The target is YukD, a protein of the WXG100 secretion system (Wss) from Pseudobutyrivibrio, and the sequence used may represent just one domain of it.

Target sequence: MNEKVVMIFHLGEKSVDIEAPLDITANEFVLGINTGFNLGLDLNNPDENFLRAENPVALVKGEKTLAELGLRNGTSIFAPQR

The binder is a nanobody, numbered sequentially along its chain rather than by an antibody convention.

Starting sequence: QVKLQESGGGLVQPGESLTLSCAVSVRNLRLYVMGWYRQAPGKQREMVASIRGDGSANYLDSVKGRFTVSRDNTKNTVKLQMNSLKPEDTAIYYCNALRLEGKRASLYWGQGTQVTVSS

Computed backbone of the complex, before any changes:
Amino acid sequence: MNEKVVMIFHLGEKSVDIEAPLDITANEFVLGINTGFNLGLDLNNPDENFLRAENPVALVKGEKTLAELGLRNGTSIFAPQR
Amino acid sequence: QVKLQESGGGLVQPGESLTLSCAVSVRNLRLYVMGWYRQAPGKQREMVASIRGDGSANYLDSVKGRFTVSRDNTKNTVKLQMNSLKPEDTAIYYCNALRLEGKRASLYWGQGTQVTVSS
């Protein structure tokens, strides 16, 4: 059974509840969000190849799964500041 | 539960073509942004092509003009036509889907299909 997480993605003054499998990697999540929301992040640039999390505070990048990063229902997700 | 199934990978020679297909178990594919991604050994996964519900598409610069992404909303499939294949196109190719509906979104990934272009 694939467990899922519902997180809050903040887009300026708006937010979107994102449902995703806990067993995907942080990189898979960032890739999907970047394309799906047309964020325009340059994922070859280490200053732009991640998302920020709160609850817990974490950088969402790399090969750990969302579960391994401790992401949970109600985690807030932000794009890198520019 | 949304499921994505890639097919069409294989071994080809440089200059040849392949068509990848992604079957998506949904009622209404036009609600989804669909994407093709690839990951070569030892490299990070990268976006190759994306296509929105309205049919607008974006491409990685190095495949532009050689690859074409398309969607068939009646058959719930997304295809990647890959022409003029090069050894550097060798990778596992993944389909993904993002549904965006109001203030809710859902993200799904496929399991991948291998494309090998022999040198």

The site pairs a target strand, including Asp17 and Glu19, with a helical face running from Glu28 to Phe37. The binder's CDR3 forms backbone hydrogen bonds with the strand, while its Leu98, Leu100 and Leu107 rest against the helix. From the framework, Arg45 makes a salt bridge with target Glu28, and Trp109 covers target Ile24, Glu28 and Leu31. All structures and changes in binding described here come from computation, not experiment.

The first variant combines V33A and A105G, and its predicted affinity is far lower than that of the start. Shortening binder residue 33, in CDR1, removes its packing on target Gly36. Gly105 keeps the backbone bonds to target Asp17 and Glu19 but may loosen CDR3. New contacts from binder Ser106 and Tyr108 do not compensate.

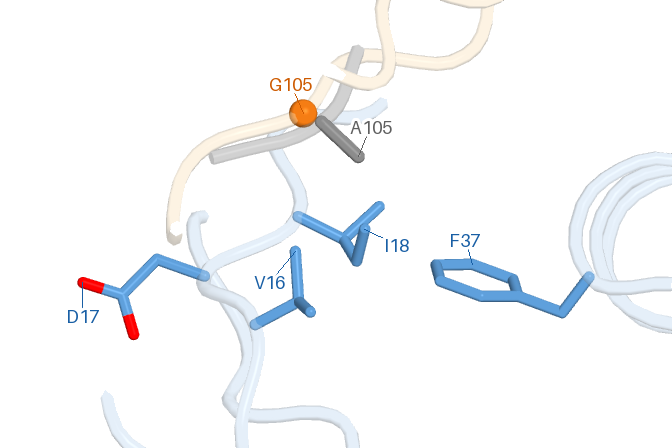
A105G beside target Val16, Asp17, Ile18 and Phe37, with the old side chain gray, the new one orange and target residues blue. Here and below, any dashes link polar atoms that lie close in one sampled model; a bond that most other predictions lack is treated as absent in the text.

S106N leaves predicted affinity about level. Binder Ser106 only grazes target Glu19, whereas asparagine hydrogen-bonds to it. Such a bond may merely replace one with water.

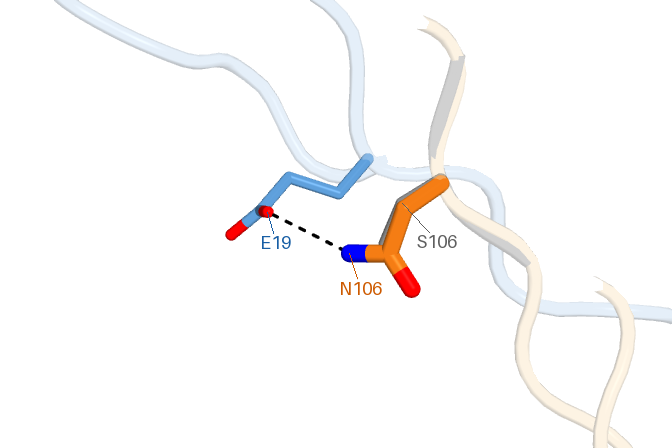
S106N beside target Glu19.

Together, V33T, K103L and L107Q underperform badly in silico, giving no reliable pose. Binder Leu107 had packed on target Phe29 and Gly32, a surface that probably suits a polar amide poorly, though the three mutations cannot be separated.

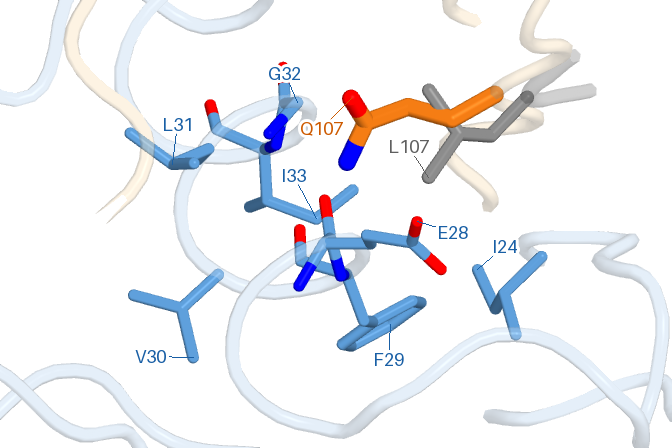
L107Q, overlaid on the earlier design's pose, near target Phe29 and Gly32.

With L107V alone, predicted affinity decreases sharply and the pose is again uncertain. Binder Leu107 both bonds to the backbone of target Glu19 and reaches across to the helix. Valine is also hydrophobic, but is probably too short to do both.

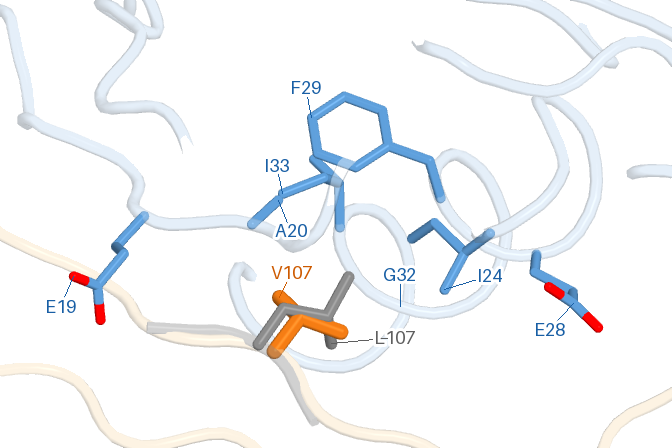
L107V among target Glu19, Phe29, Gly32 and Ile33.

V33I makes little difference to predicted affinity. Isoleucine packs on target Gly36 as valine does, while binder Arg52 loses its bond to the backbone of target Thr35. The starting design remains the running best.

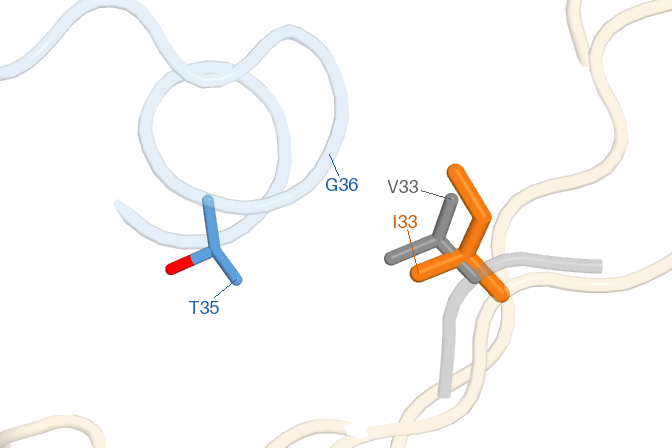
V33I next to target Thr35 and Gly36.

The pair R52S and L100S is expected to reduce affinity greatly. In CDR2, serine gives up the arginine's bonds to the backbone of target Thr35 and Gly36. In CDR3, Ser100 scarcely reaches target Phe37, against which leucine had packed. Either loss could be responsible.

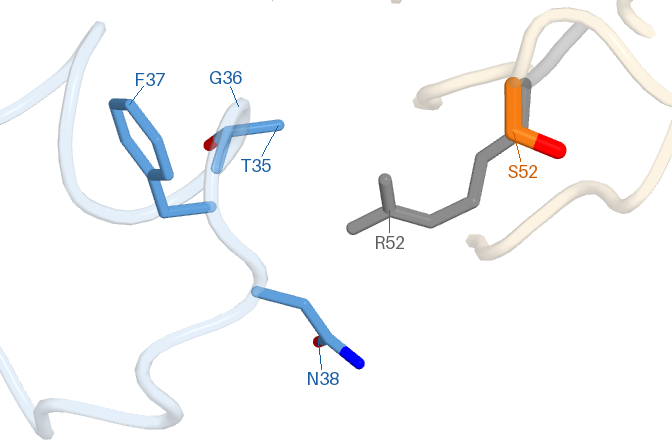
R52S near target Thr35, Gly36, Phe37 and Asn38.

A variant carrying L98F and K103S outperforms the start in silico and becomes the running best. Binder Phe98 lies on target Gly36 and Phe37, as leucine did, and glycine's lack of a side chain plausibly lets the flat ring settle close. Ser103 preserves the backbone bond to target Asp17. Elsewhere, binder Leu107 gains packing on target Ile33, Tyr108 bonds to target Glu19, and Gln44 bonds to the backbone of target Leu43. Binder Tyr37 and Arg52 lose their bonds to target Thr35.

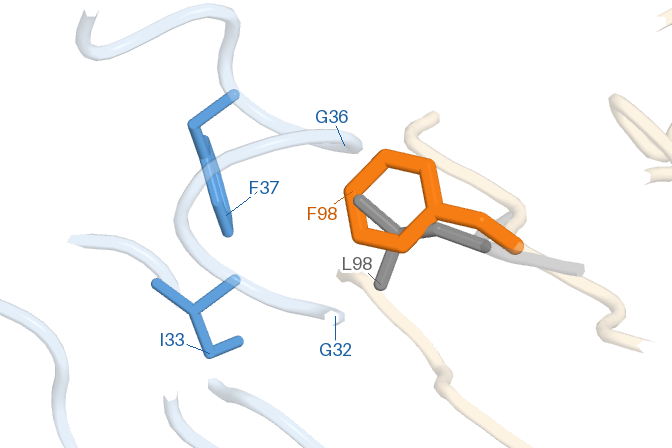
L98F among target Gly32, Ile33, Gly36 and Phe37.

Predicted affinity is much lower with F98Y, L100T and S103A, and no dependable pose emerges. Two of these mutations bring hydroxyl groups to binder positions that had packed on target Phe37. Burying them could be costly, although no single mutation is isolated.

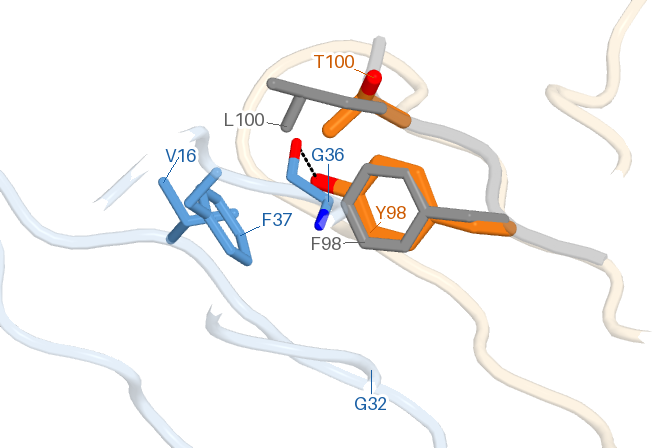
F98Y and L100T near target Val16, Gly32, Gly36 and Phe37.

L100K with L107W also underperforms by a wide margin in silico, leaving the binder's placement unresolved. Lysine introduces a charge where leucine met target Phe37, and tryptophan may be too bulky for the space beside target Phe29, Gly32 and Ile33.

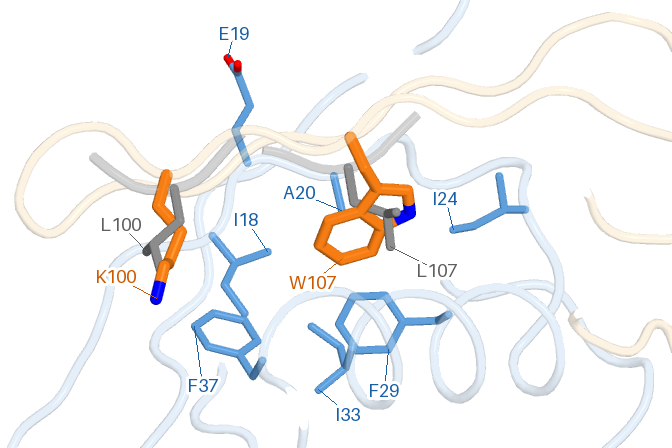
L107W and L100K near target Phe29, Ile33 and Phe37.

S106A raises predicted affinity and joins the running best. Alanine, like serine, makes only glancing contact with target Glu19, so the contacts do not explain the gain. Given the neutral result for asparagine, a polar group seems unnecessary here.

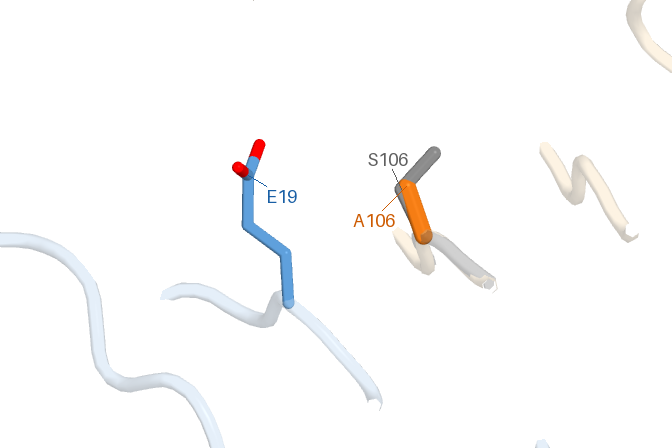
S106A beside target Glu19.

Combining R104E, A106P and L107W is expected to reduce affinity severely, and yields no trustworthy pose. Glutamate places a negative charge near target Asp17, which the arginine had brushed. Proline constrains the binder backbone between two residues that pair with the target strand, and tryptophan again replaces the well-packed leucine. Any of these could disrupt docking.

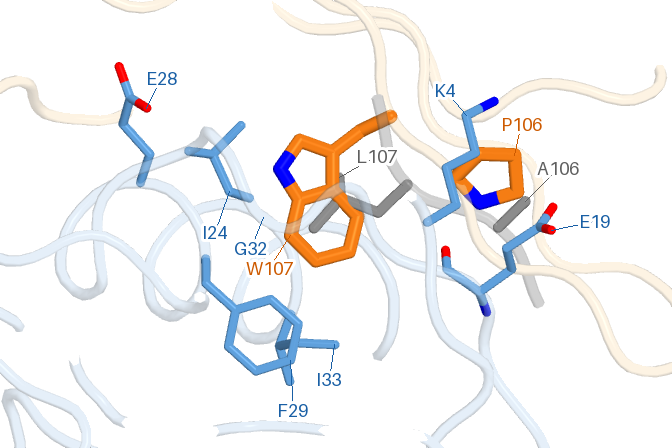
L107W and A106P near target Glu19, Phe29, Gly32 and Ile33.

With S103N, A105I and A106Y, predicted affinity decreases steeply and the complex cannot be modelled with confidence. Binder residues 103 and 105 had supplied backbone bonds to target Asp17 and Glu19. Three larger side chains may crowd this close pairing.

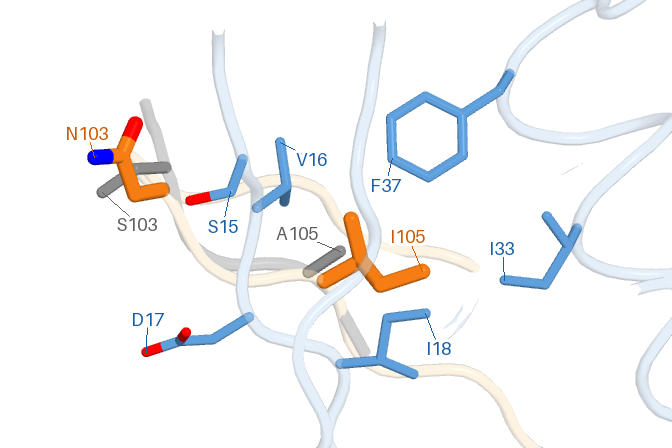
A105I and S103N near target Val16, Asp17, Ile18 and Phe37.

Predicted affinity increases with L31P, S56R and R99K, and all three are carried forward. These binder positions lie in CDR1, CDR2 and CDR3 respectively, and none touches the target consistently before or after. An effect on loop shape is possible, but the contacts offer no explanation.

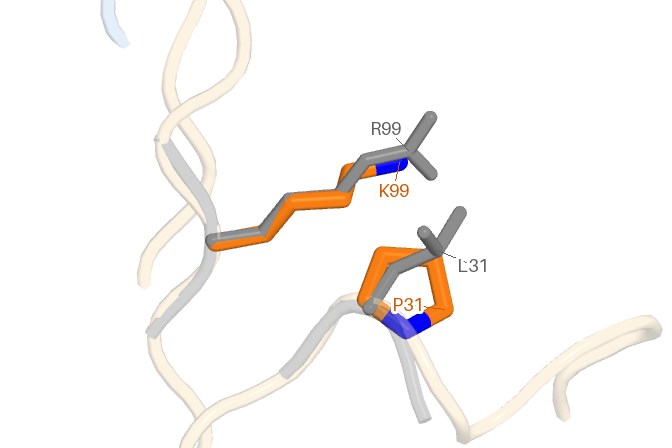
L31P and R99K, with no target residue close enough to be drawn.

R104K paired with A106P falls far below the new running best in silico, without a credible pose. Lysine conserves the charge of a binder residue that only skims target Val16 and Asp17. Suspicion therefore falls on proline, which lacks a backbone NH and may distort the paired segment, although it is not tested alone.

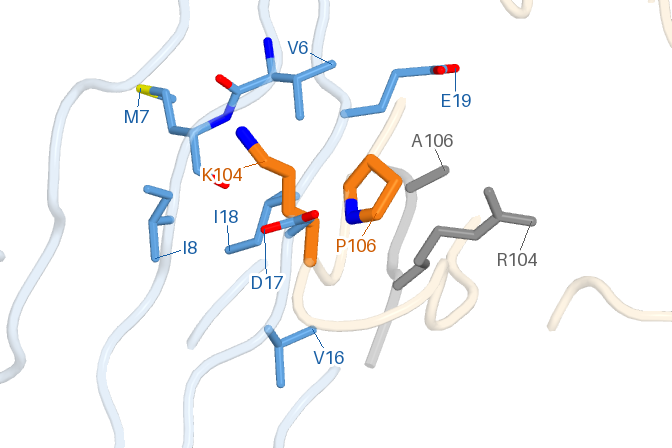
R104K and A106P, overlaid on the earlier design's pose, along target Val16 to Glu19.

For F98Q, predicted affinity is far lower. Glutamine packs on target Gly32 and bonds to its backbone, but abandons the ring's contacts with target Gly36 and Phe37. Binder Arg104 also gains packing on target Asp17 and Glu19. These additions appear to be poor substitutes for the lost nonpolar contact.

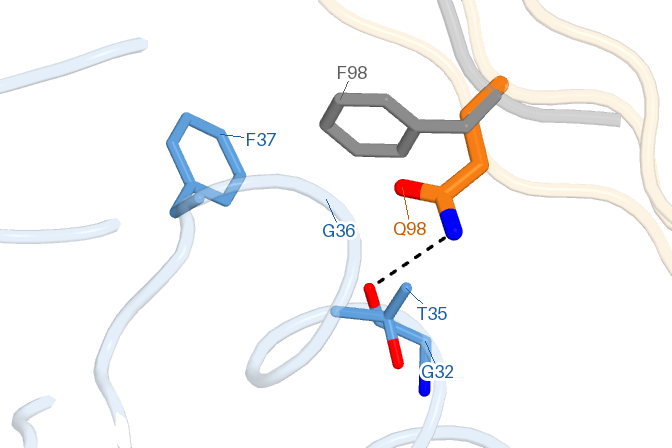
F98Q among target Gly32, Thr35, Gly36 and Phe37.

R104H performs about as well as the running best in silico and is not retained. Histidine packs on target Asp17 more closely than arginine does, to no evident benefit. A full positive charge seems dispensable at this binder position.

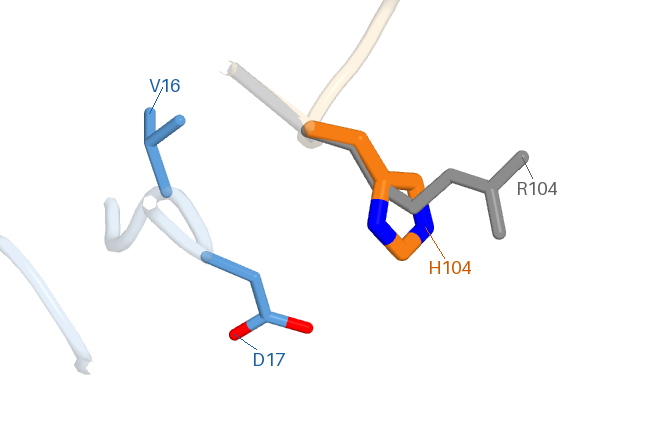
R104H beside target Val16 and Asp17.

R104Q and Y108K together are expected to reduce affinity substantially. Gln104 stays as peripheral as the arginine was, whereas Lys108 loses the tyrosine's hydrogen bond to target Glu19 and most of its packing on Glu19 and Pro21. Binder Gln44 and Leu107 also lose contact with target Leu43 and Ile33 respectively, despite added packing from binder Tyr37 and Leu100. The tyrosine is the likelier loss, and a charge complementary to Glu19 apparently does not replace it.

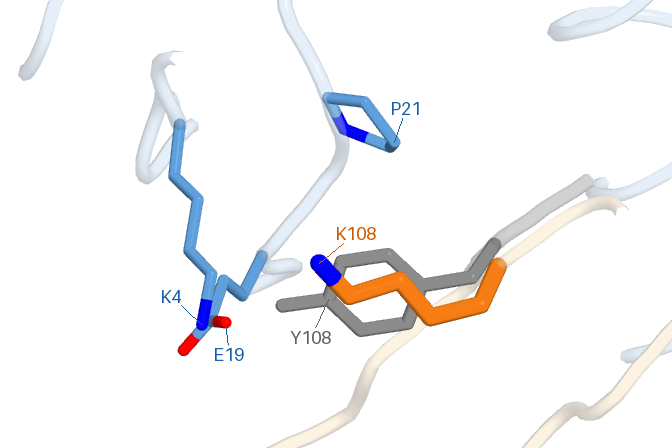
Y108K near target Lys4, Glu19 and Pro21.

F98L restores the original residue, and predicted affinity decreases greatly. Leucine still packs on target Gly36 and Phe37, and binder Val33 regains Gly36. However, the contacts of binder Gln44, Leu107 and Tyr108 that arrived with L98F and K103S all disappear, although Ser103 remains. This suggests that the phenylalanine helps seat the wider interface.

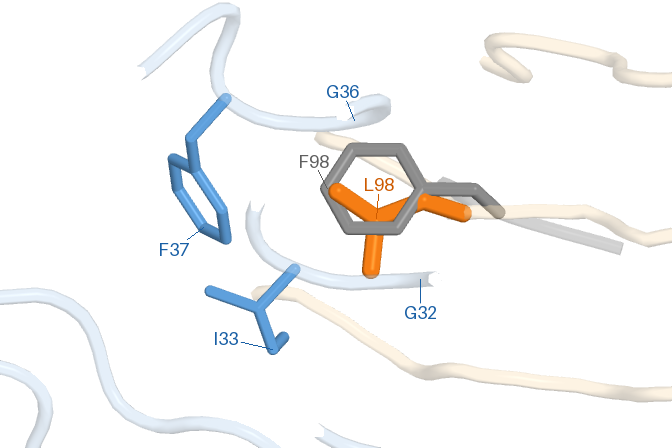
F98L among target Gly32, Ile33, Gly36 and Phe37.

The best design overall carries L31P, S56R, L98F, R99K, K103S and S106A. Its predicted affinity is far higher than that of the start, and its interface is modelled with confidence.

Final sequence: QVKLQESGGGLVQPGESLTLSCAVSVRNLRPYVMGWYRQAPGKQREMVASIRGDGRANYLDSVKGRFTVSRDNTKNTVKLQMNSLKPEDTAIYYCNAFKLEGSRAALYWGQGTQVTVSS

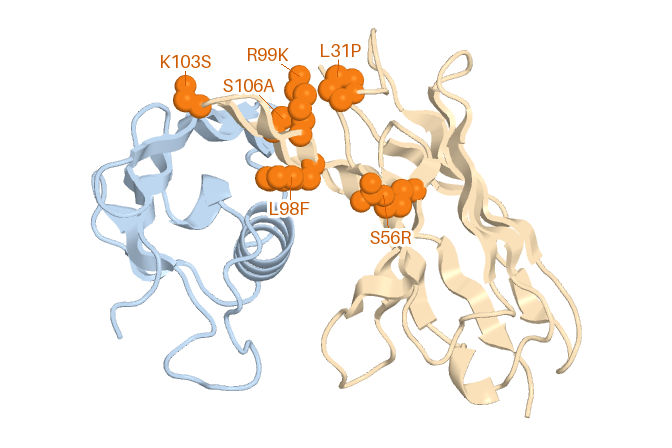
The final complex, with the target pale blue, the binder pale orange and side chains that differ from the start as orange spheres.

Against this target, the predictions favor a CDR3 that pairs with the strand while laying hydrophobic side chains on the helix. The clearest preferences are for binder Phe98 over target Gly36 and Phe37, and for binder Leu107 against target Phe29, Gly32 and Ile33. Evidence from combined mutations also supports Leu100 on target Phe37 and Tyr108 on target Glu19 and Pro21. Binder residues 103, 105 and 107 supply the backbone bonds to target Asp17 and Glu19, with serine at 103 and alanine at 105 and 106 in the best design, while 104 accepts arginine or histidine. Framework Tyr37, Gln44, Arg45 and Trp109 complete the modelled interface, though their side chains are not varied.

The predictions disfavor leucine or glutamine at binder position 98 and valine at 107. Less certainly, they argue against polar residues at 100, glutamine or tryptophan at 107, lysine at 108, glycine or isoleucine at 105, and proline at 106. An added hydrogen bond does not by itself raise predicted affinity, and appears a poor trade for packing on the helix.